The target is the crossover junction endodeoxyribonuclease RuvC from Halomonas.

Target sequence: MDKKRNKVLRKCGIDQSLTKTGIVIYDVNSAVMIHHEIIETKLNKADALDSYKRVAEIASRIEFLCDLYSVERVNIEGLSYASVGQATRTLAGLHYVIVDRLMRASIDVAVIAPTALKKAATSSGRADKQMMLDAVRENDRIEFEKIGKTKGRFDLADAYHLASLHL

Starting minibinder: MKYNNTLDLEDVKFYFKKHGLKLPKELDKDTALKYAKEIVERLRKKYDSLEKNVKITLTFEYDGKKFSYDLSKKKWLKLK

Predicted structure:
């Protein structure tokens, strides 16, 4: 028997990406999105350690935000099983660094499969990104819709569901 | 990079609870700034150097008033 609910809980949802990481922090008891952000990094081809520095920057910002807003639980989107590619390997590195930083900070972390997230948000494990955005609560969806279609609105939608849904 | 973070009274209460700090029973506007200063002092010590290109502004909102701190320059900002 699972009996979890006895205190105010602050949750964070993370949709990691090297260029545009979506993060949402949500207060469960008041049902309020208290913070949302796109963490942007840009490729620097002149730096041999570029991807390592971008990974550290993203993880450091996530850790800072979770500390500032007193996050107790993080739901992070799991890796997709795409077949190949160096971008896939770097994204895996980012995922593991983020999770390691959060565990070292004694934050409870869960890894959520993309299909499970889609099913929880829309009733369809095959939901497209517009369906995921449309499923966001109206007041919060309006804030995301102010952001361009290539500027992170869909990343924030996924992070929102990770933060706000019972998963 | 420039980041802006806003904290209201509930965010302050959660921070104090998570860090084992004692909240007084009364919270009025005179004590609200004191709590913001306590959080800023801890963040300043924990994050005493930031990456060169990172700027973080913390804004505390209480009862319609705002107090902003530049964590990178380690100084309070004037409010408009």

All structures and binding outcomes here are computed predictions, not measurements.

Binder Asn5, on the first strand, hydrogen-bonds to target Arg61 and contacts Leu68. Binder His19, on the first helix, hydrogen-bonds to target Asp67. Is binding gained or reduced with Asn5Trp and His19Asn?

Prediction: Greatly reduced, with no reliable pose. Tryptophan may crowd the site, or asparagine may fall short of target Asp67. The starting design remains the current lead.

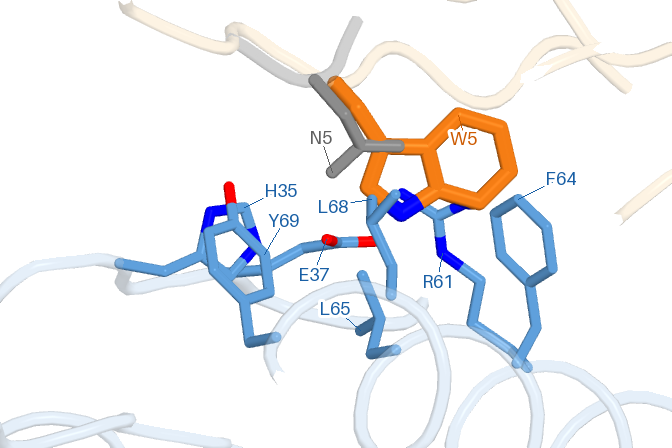
Asn5Trp near target Arg61 and Leu68, with the old side chain gray, the new one orange and target residues blue. In every panel, a dashed line is a polar contact in that particular model; the description keeps to bonds found in a majority of the models.

Is Asn5Leu alone, at that same hydrogen-bonding position, an improvement or a regression over the current lead?

Prediction: A large regression, again without a dependable pose. Leucine is similar in size but cannot hydrogen-bond, suggesting that the polar amide matters.

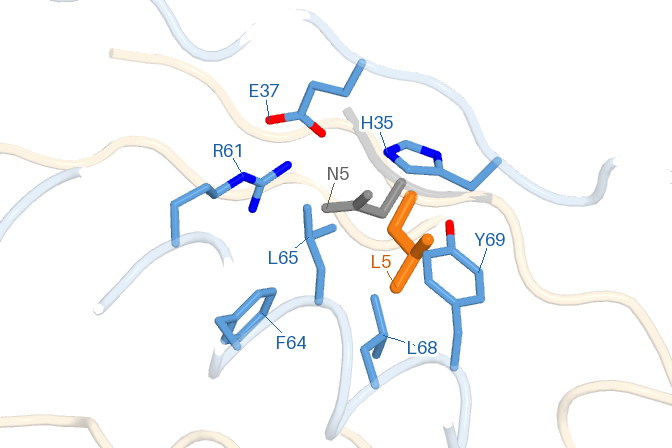
Asn5Leu overlaid on the earlier pose, near target Arg61 and Leu68.

On the binder's first helix, Phe14 rests against target Arg10, and both Phe14 and Tyr15 make backbone hydrogen bonds to target Ser70. Binder Leu58, on the second strand, touches target Leu68. Do Phe14Trp, Tyr15Gln and Leu58Phe weaken binding?

Prediction: Yes, severely, and the placement becomes uncertain. Two larger side chains and a lost ring could each disturb the fit.

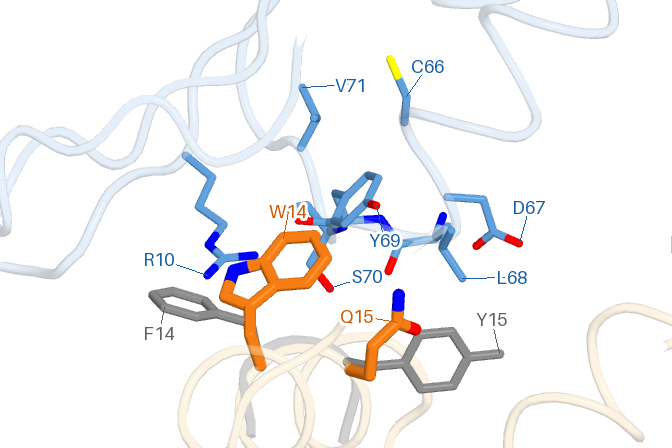
Phe14Trp and Tyr15Gln overlaid on the earlier pose, near target Arg10 and Ser70.

Is binding gained or reduced with Phe14Leu alone, beside target Arg10 and Ser70?

Prediction: Gained, and this mutant becomes the current lead. Leu14 still contacts target Arg10 but loses the Ser70 bond. Binder Tyr15 now meets target Asp67 and binder Leu43 meets target Phe64, while links to target Glu57 and Val71 disappear. The smaller side chain may let the binder settle more snugly.

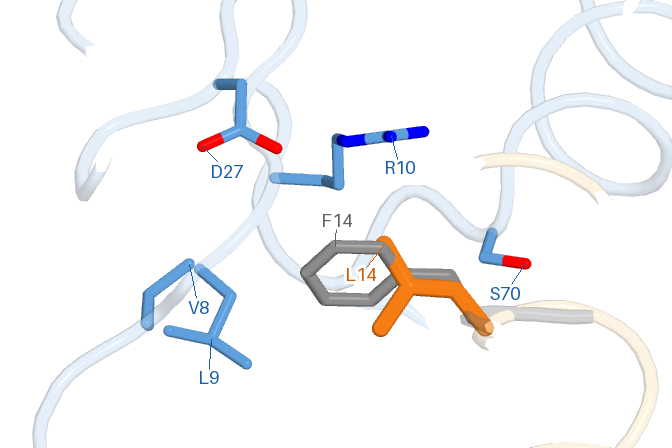
Phe14Leu near target Arg10 and Ser70.

Binder Met1 now touches target Glu40. On the binder's second helix, Leu43 touches target Phe64 and Asp48 has no lasting contact. Are Met1Gln, Leu43Gln and Asp48Lys an improvement or a regression?

Prediction: An improvement, and all three carry forward. Gln1 stays against target Glu40, Gln43 spans target Phe64 and Leu68, and Lys48 stays clear. The binder also gains packing against target Ile39 and Tyr69 and recovers Leu14's bond to Ser70. Glutamine's reach may help, but no single substitution can be credited.

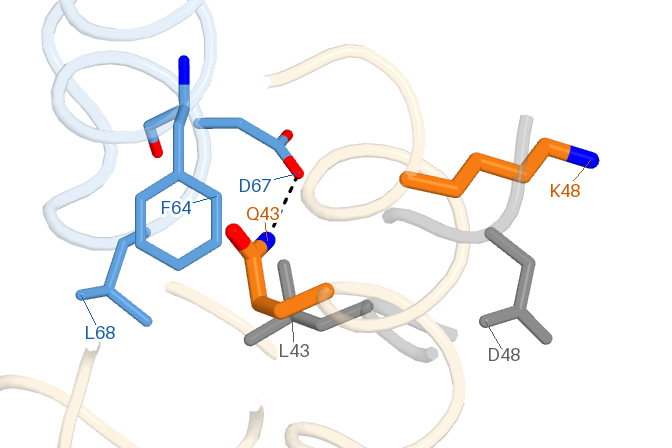
Leu43Gln and Asp48Lys, with target Phe64, Asp67 and Leu68.

Binder Leu14 engages target Arg10 and Ser70, while binder Gln43 lies against target Phe64 and Leu68. Do Leu14Phe and Gln43Glu weaken binding?

Prediction: Yes, sharply, leaving no trustworthy pose. Phenylalanine was already the less favored choice at position 14, and Glu43 may be repelled by target Asp67.

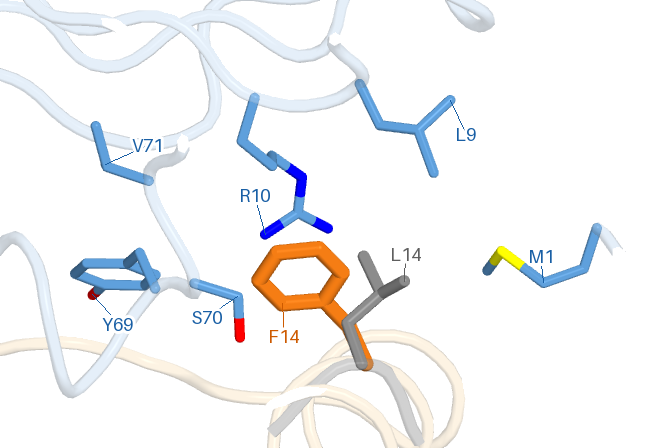
Leu14Phe overlaid on the earlier pose, near target Arg10 and Ser70.

Binder Asn5 now hydrogen-bonds to target His35, Arg61 and Tyr69. Its neighbor Asn4 grazes target His35, and binder Glu51, on the second helix, makes no stable contact. Is binding gained or reduced with Asn4Lys, Asn5Glu and Glu51Pro?

Prediction: Greatly reduced, with no reliable pose. Glutamate cannot donate hydrogen bonds as asparagine does, and proline may distort the helix.

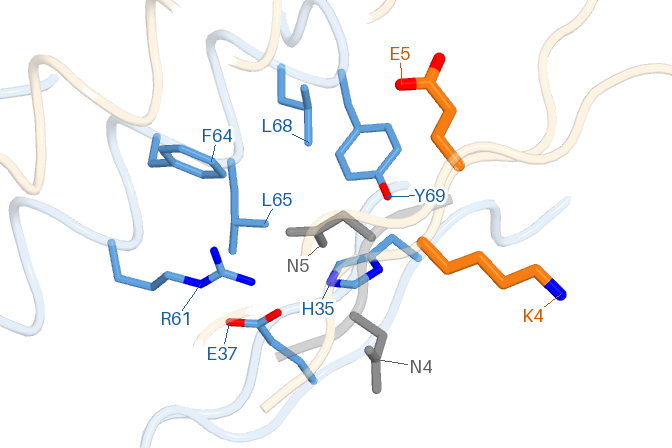
Asn5Glu and Asn4Lys overlaid on the earlier pose, near target His35, Arg61 and Tyr69.

Binder Lys18, on the first helix, forms a salt bridge with target Asp67 and touches Ser70. Binder Lys46, on the second helix, brushes target Asp67, and binder Ile56, on the second strand, contacts target Phe64. Are Lys18Val, Lys46Tyr and Ile56Val an improvement or a regression?

Prediction: A large regression. Val18 and Val56 keep their packing, and Tyr46 covers target Glu63, Phe64 and Asp67. However, the salt bridge goes and the binder's first strand loses contacts. Removing two positive charges beside an acid plausibly outweighs the added packing.

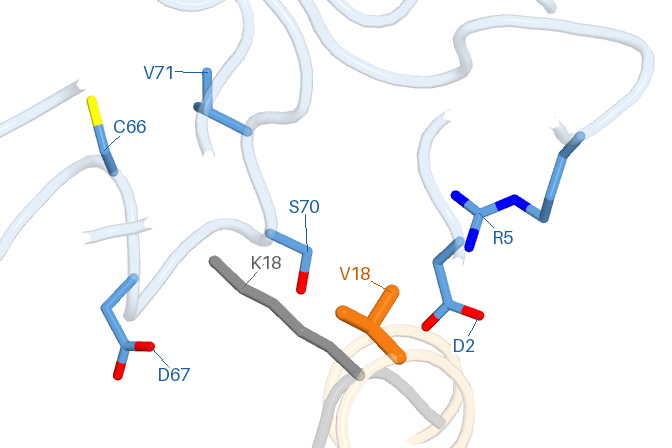
Lys18Val near target Asp67 and Ser70.

Binder Leu50, on the second helix, contacts target Ser60 and Arg61. Binder Val54, in a loop, skims target Glu57, while binder Lys17, on the first helix, has no steady partner. Do Lys17Gly, Leu50Met and Val54Ala weaken binding?

Prediction: No, binding looks about the same, and the current lead stays. Met50 trades target Arg61 for Phe64, Gly17 and Ala54 make no lasting contact, and binder Tyr15 leaves target Asp67. These positions seem tolerant, though effects could cancel.

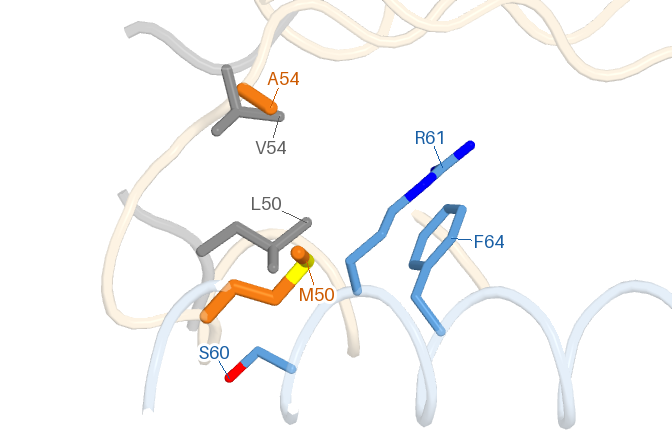
Leu50Met and Val54Ala, with the old binder overlaid on the new pose, near target Ser60, Arg61 and Phe64.

Binder Asp11, on the first helix, forms a salt bridge with target Arg10. Binder Lys65, on the third strand, has no stable contact. Is binding gained or reduced with Asp11Thr and Lys65Glu?

Prediction: Gained, and both enter the current lead. Thr11 hydrogen-bonds to target Arg10 and packs against Tyr69, while Glu65 stays off the interface. Binder Gln43 reaches target Asp67, and binder Leu58 leaves target Phe64. Threonine's hydroxyl and methyl may suit this mixed site, although its effect is not isolated.

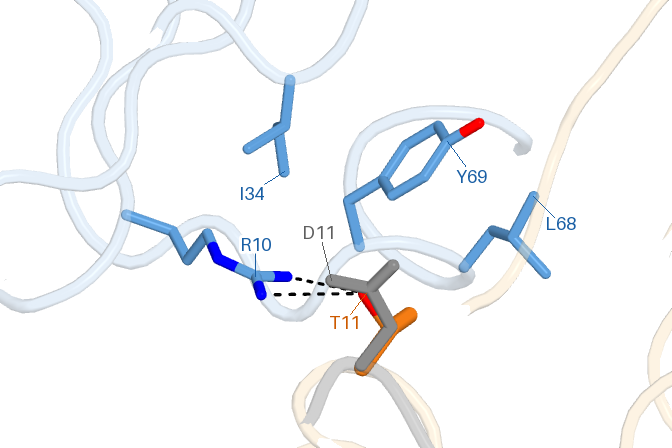
Asp11Thr near target Arg10 and Tyr69.

Binder Asn5 still bonds to target His35, Arg61 and Tyr69. In this background, is Asn5Leu an improvement or a regression?

Prediction: A regression. Leu5 packs against target Phe64 and Leu68 but forfeits the hydrogen bonds, and binder Tyr15 and Gln43 lose their contacts with target Asp67. Hydrophobic packing apparently cannot replace the polar network.

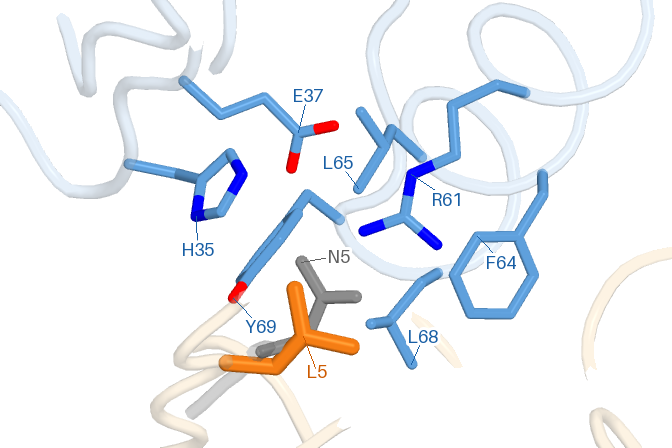
Asn5Leu near target His35, Arg61, Phe64, Leu68 and Tyr69.

Binder Gln1 touches target Glu40, binder Tyr3 on the first strand covers target Glu37, Ile39 and Arg61, and binder Leu14 engages target Arg10 and Ser70. Do Gln1Glu, Tyr3Gly and Leu14Ile weaken binding?

Prediction: Yes, greatly. Glu1 disengages, Gly3 and Ile14 barely reach the target, and binder Asn5 loses target His35 and Tyr69, although binder Gln43 gains a bond to target Asp67. The missing ring, charge repulsion and isoleucine's different branching could all contribute.

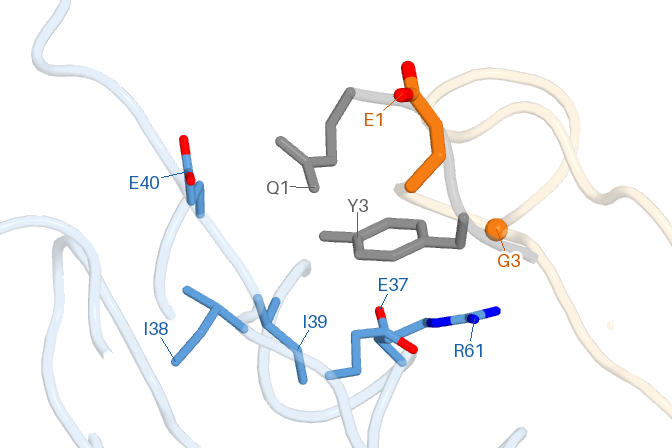
Tyr3Gly and Gln1Glu near target Glu37, Ile39, Glu40 and Arg61.

On the binder's second helix, Gln43 hydrogen-bonds to the backbone of target Phe64. Binder Tyr47 packs against target Glu63, Phe64 and Asp67, bonding to the Glu63 backbone and to Asp67. Is binding gained or reduced with Gln43Ile and Tyr47Leu?

Prediction: Reduced. Both replacements still touch target Phe64, but their hydrogen bonds vanish, as do those from binder Asn5 to target His35, Leu14 to Ser70 and His19 to Asp67. This patch seems to need polar groups alongside packing.

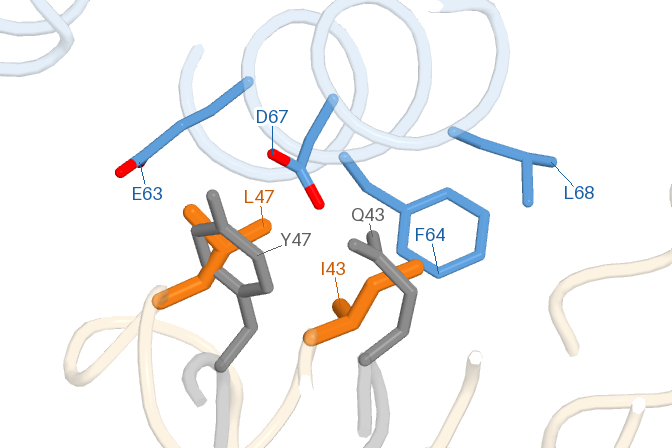
Tyr47Leu and Gln43Ile, with the old binder overlaid on the new pose, near target Glu63, Phe64 and Asp67.

Binder Thr6, on the first strand, makes a backbone hydrogen bond to target Tyr69. Is Thr6Gly an improvement or a regression?

Prediction: A large regression. That bond survives, but binder Asn5 loses target His35 and Tyr69. Threonine favors strand geometry, so flexible glycine probably leaves its neighbor poorly positioned.

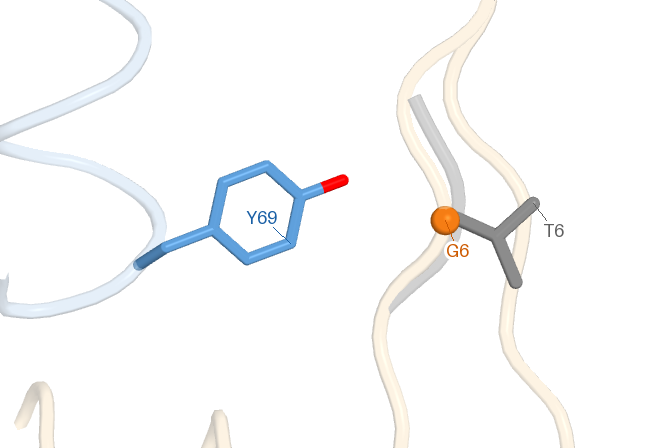
Thr6Gly beside target Tyr69.

Binder Asn4 grazes target His35 and Arg61, while binder Tyr47 engages target Glu63, Phe64 and Asp67. Do Asn4Thr and Tyr47Lys weaken binding?

Prediction: Yes, they do. Thr4 remains marginal, and Lys47 finds no steady partner despite the nearby acids. Binder Gln1 shifts to target Glu57 and binder Lys18 pairs with target Asp67, but binder Tyr3 and Gln43 each lose an interaction. The lost tyrosine is the likelier cause.

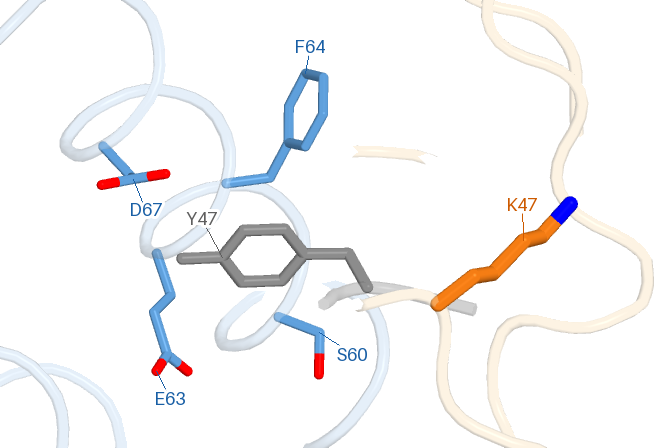
Tyr47Lys near target Glu63, Phe64 and Asp67.

The best design overall carries Met1Gln, Asp11Thr, Phe14Leu, Leu43Gln, Asp48Lys and Lys65Glu. It has a confidently modelled interface and is predicted to bind far better than the start.

Final sequence: QKYNNTLDLETVKLYFKKHGLKLPKELDKDTALKYAKEIVERQRKKYKSLEKNVKITLTFEYDGEKFSYDLSKKKWLKLK

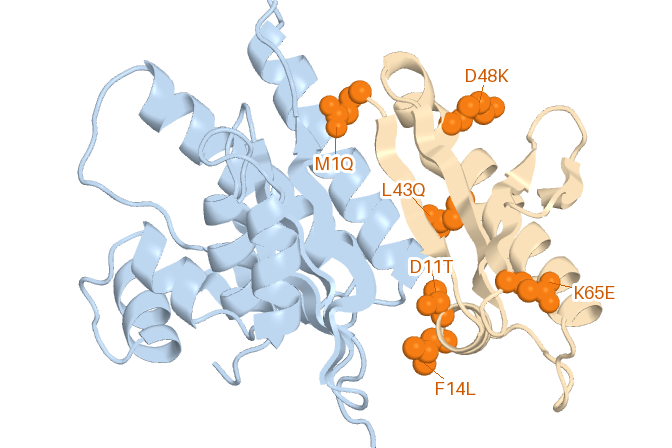
The final complex, with the target pale blue, the binder pale orange and side chains that differ from the start as orange spheres.

The predictions favor a binder that covers target Phe64 and Leu68 while hydrogen-bonding around them. Single substitutions give the clearest support to binder Asn5 as a small polar partner for target His35, Arg61 and Tyr69, to Thr6 bracing that strand, and to leucine over phenylalanine at position 14, beside target Arg10.

Combined substitutions more tentatively favor a ring at binder position 3, threonine at 11, and side chains that both pack and hydrogen-bond at 43 and 47, namely glutamine and tyrosine. Near target Asp67, they favor donors and positive charges such as binder Lys18, His19 and Lys46. The changes to avoid are glycine in the first strand, hydrophobic replacements for these polar contacts and, probably, new acids facing the target's acidic residues.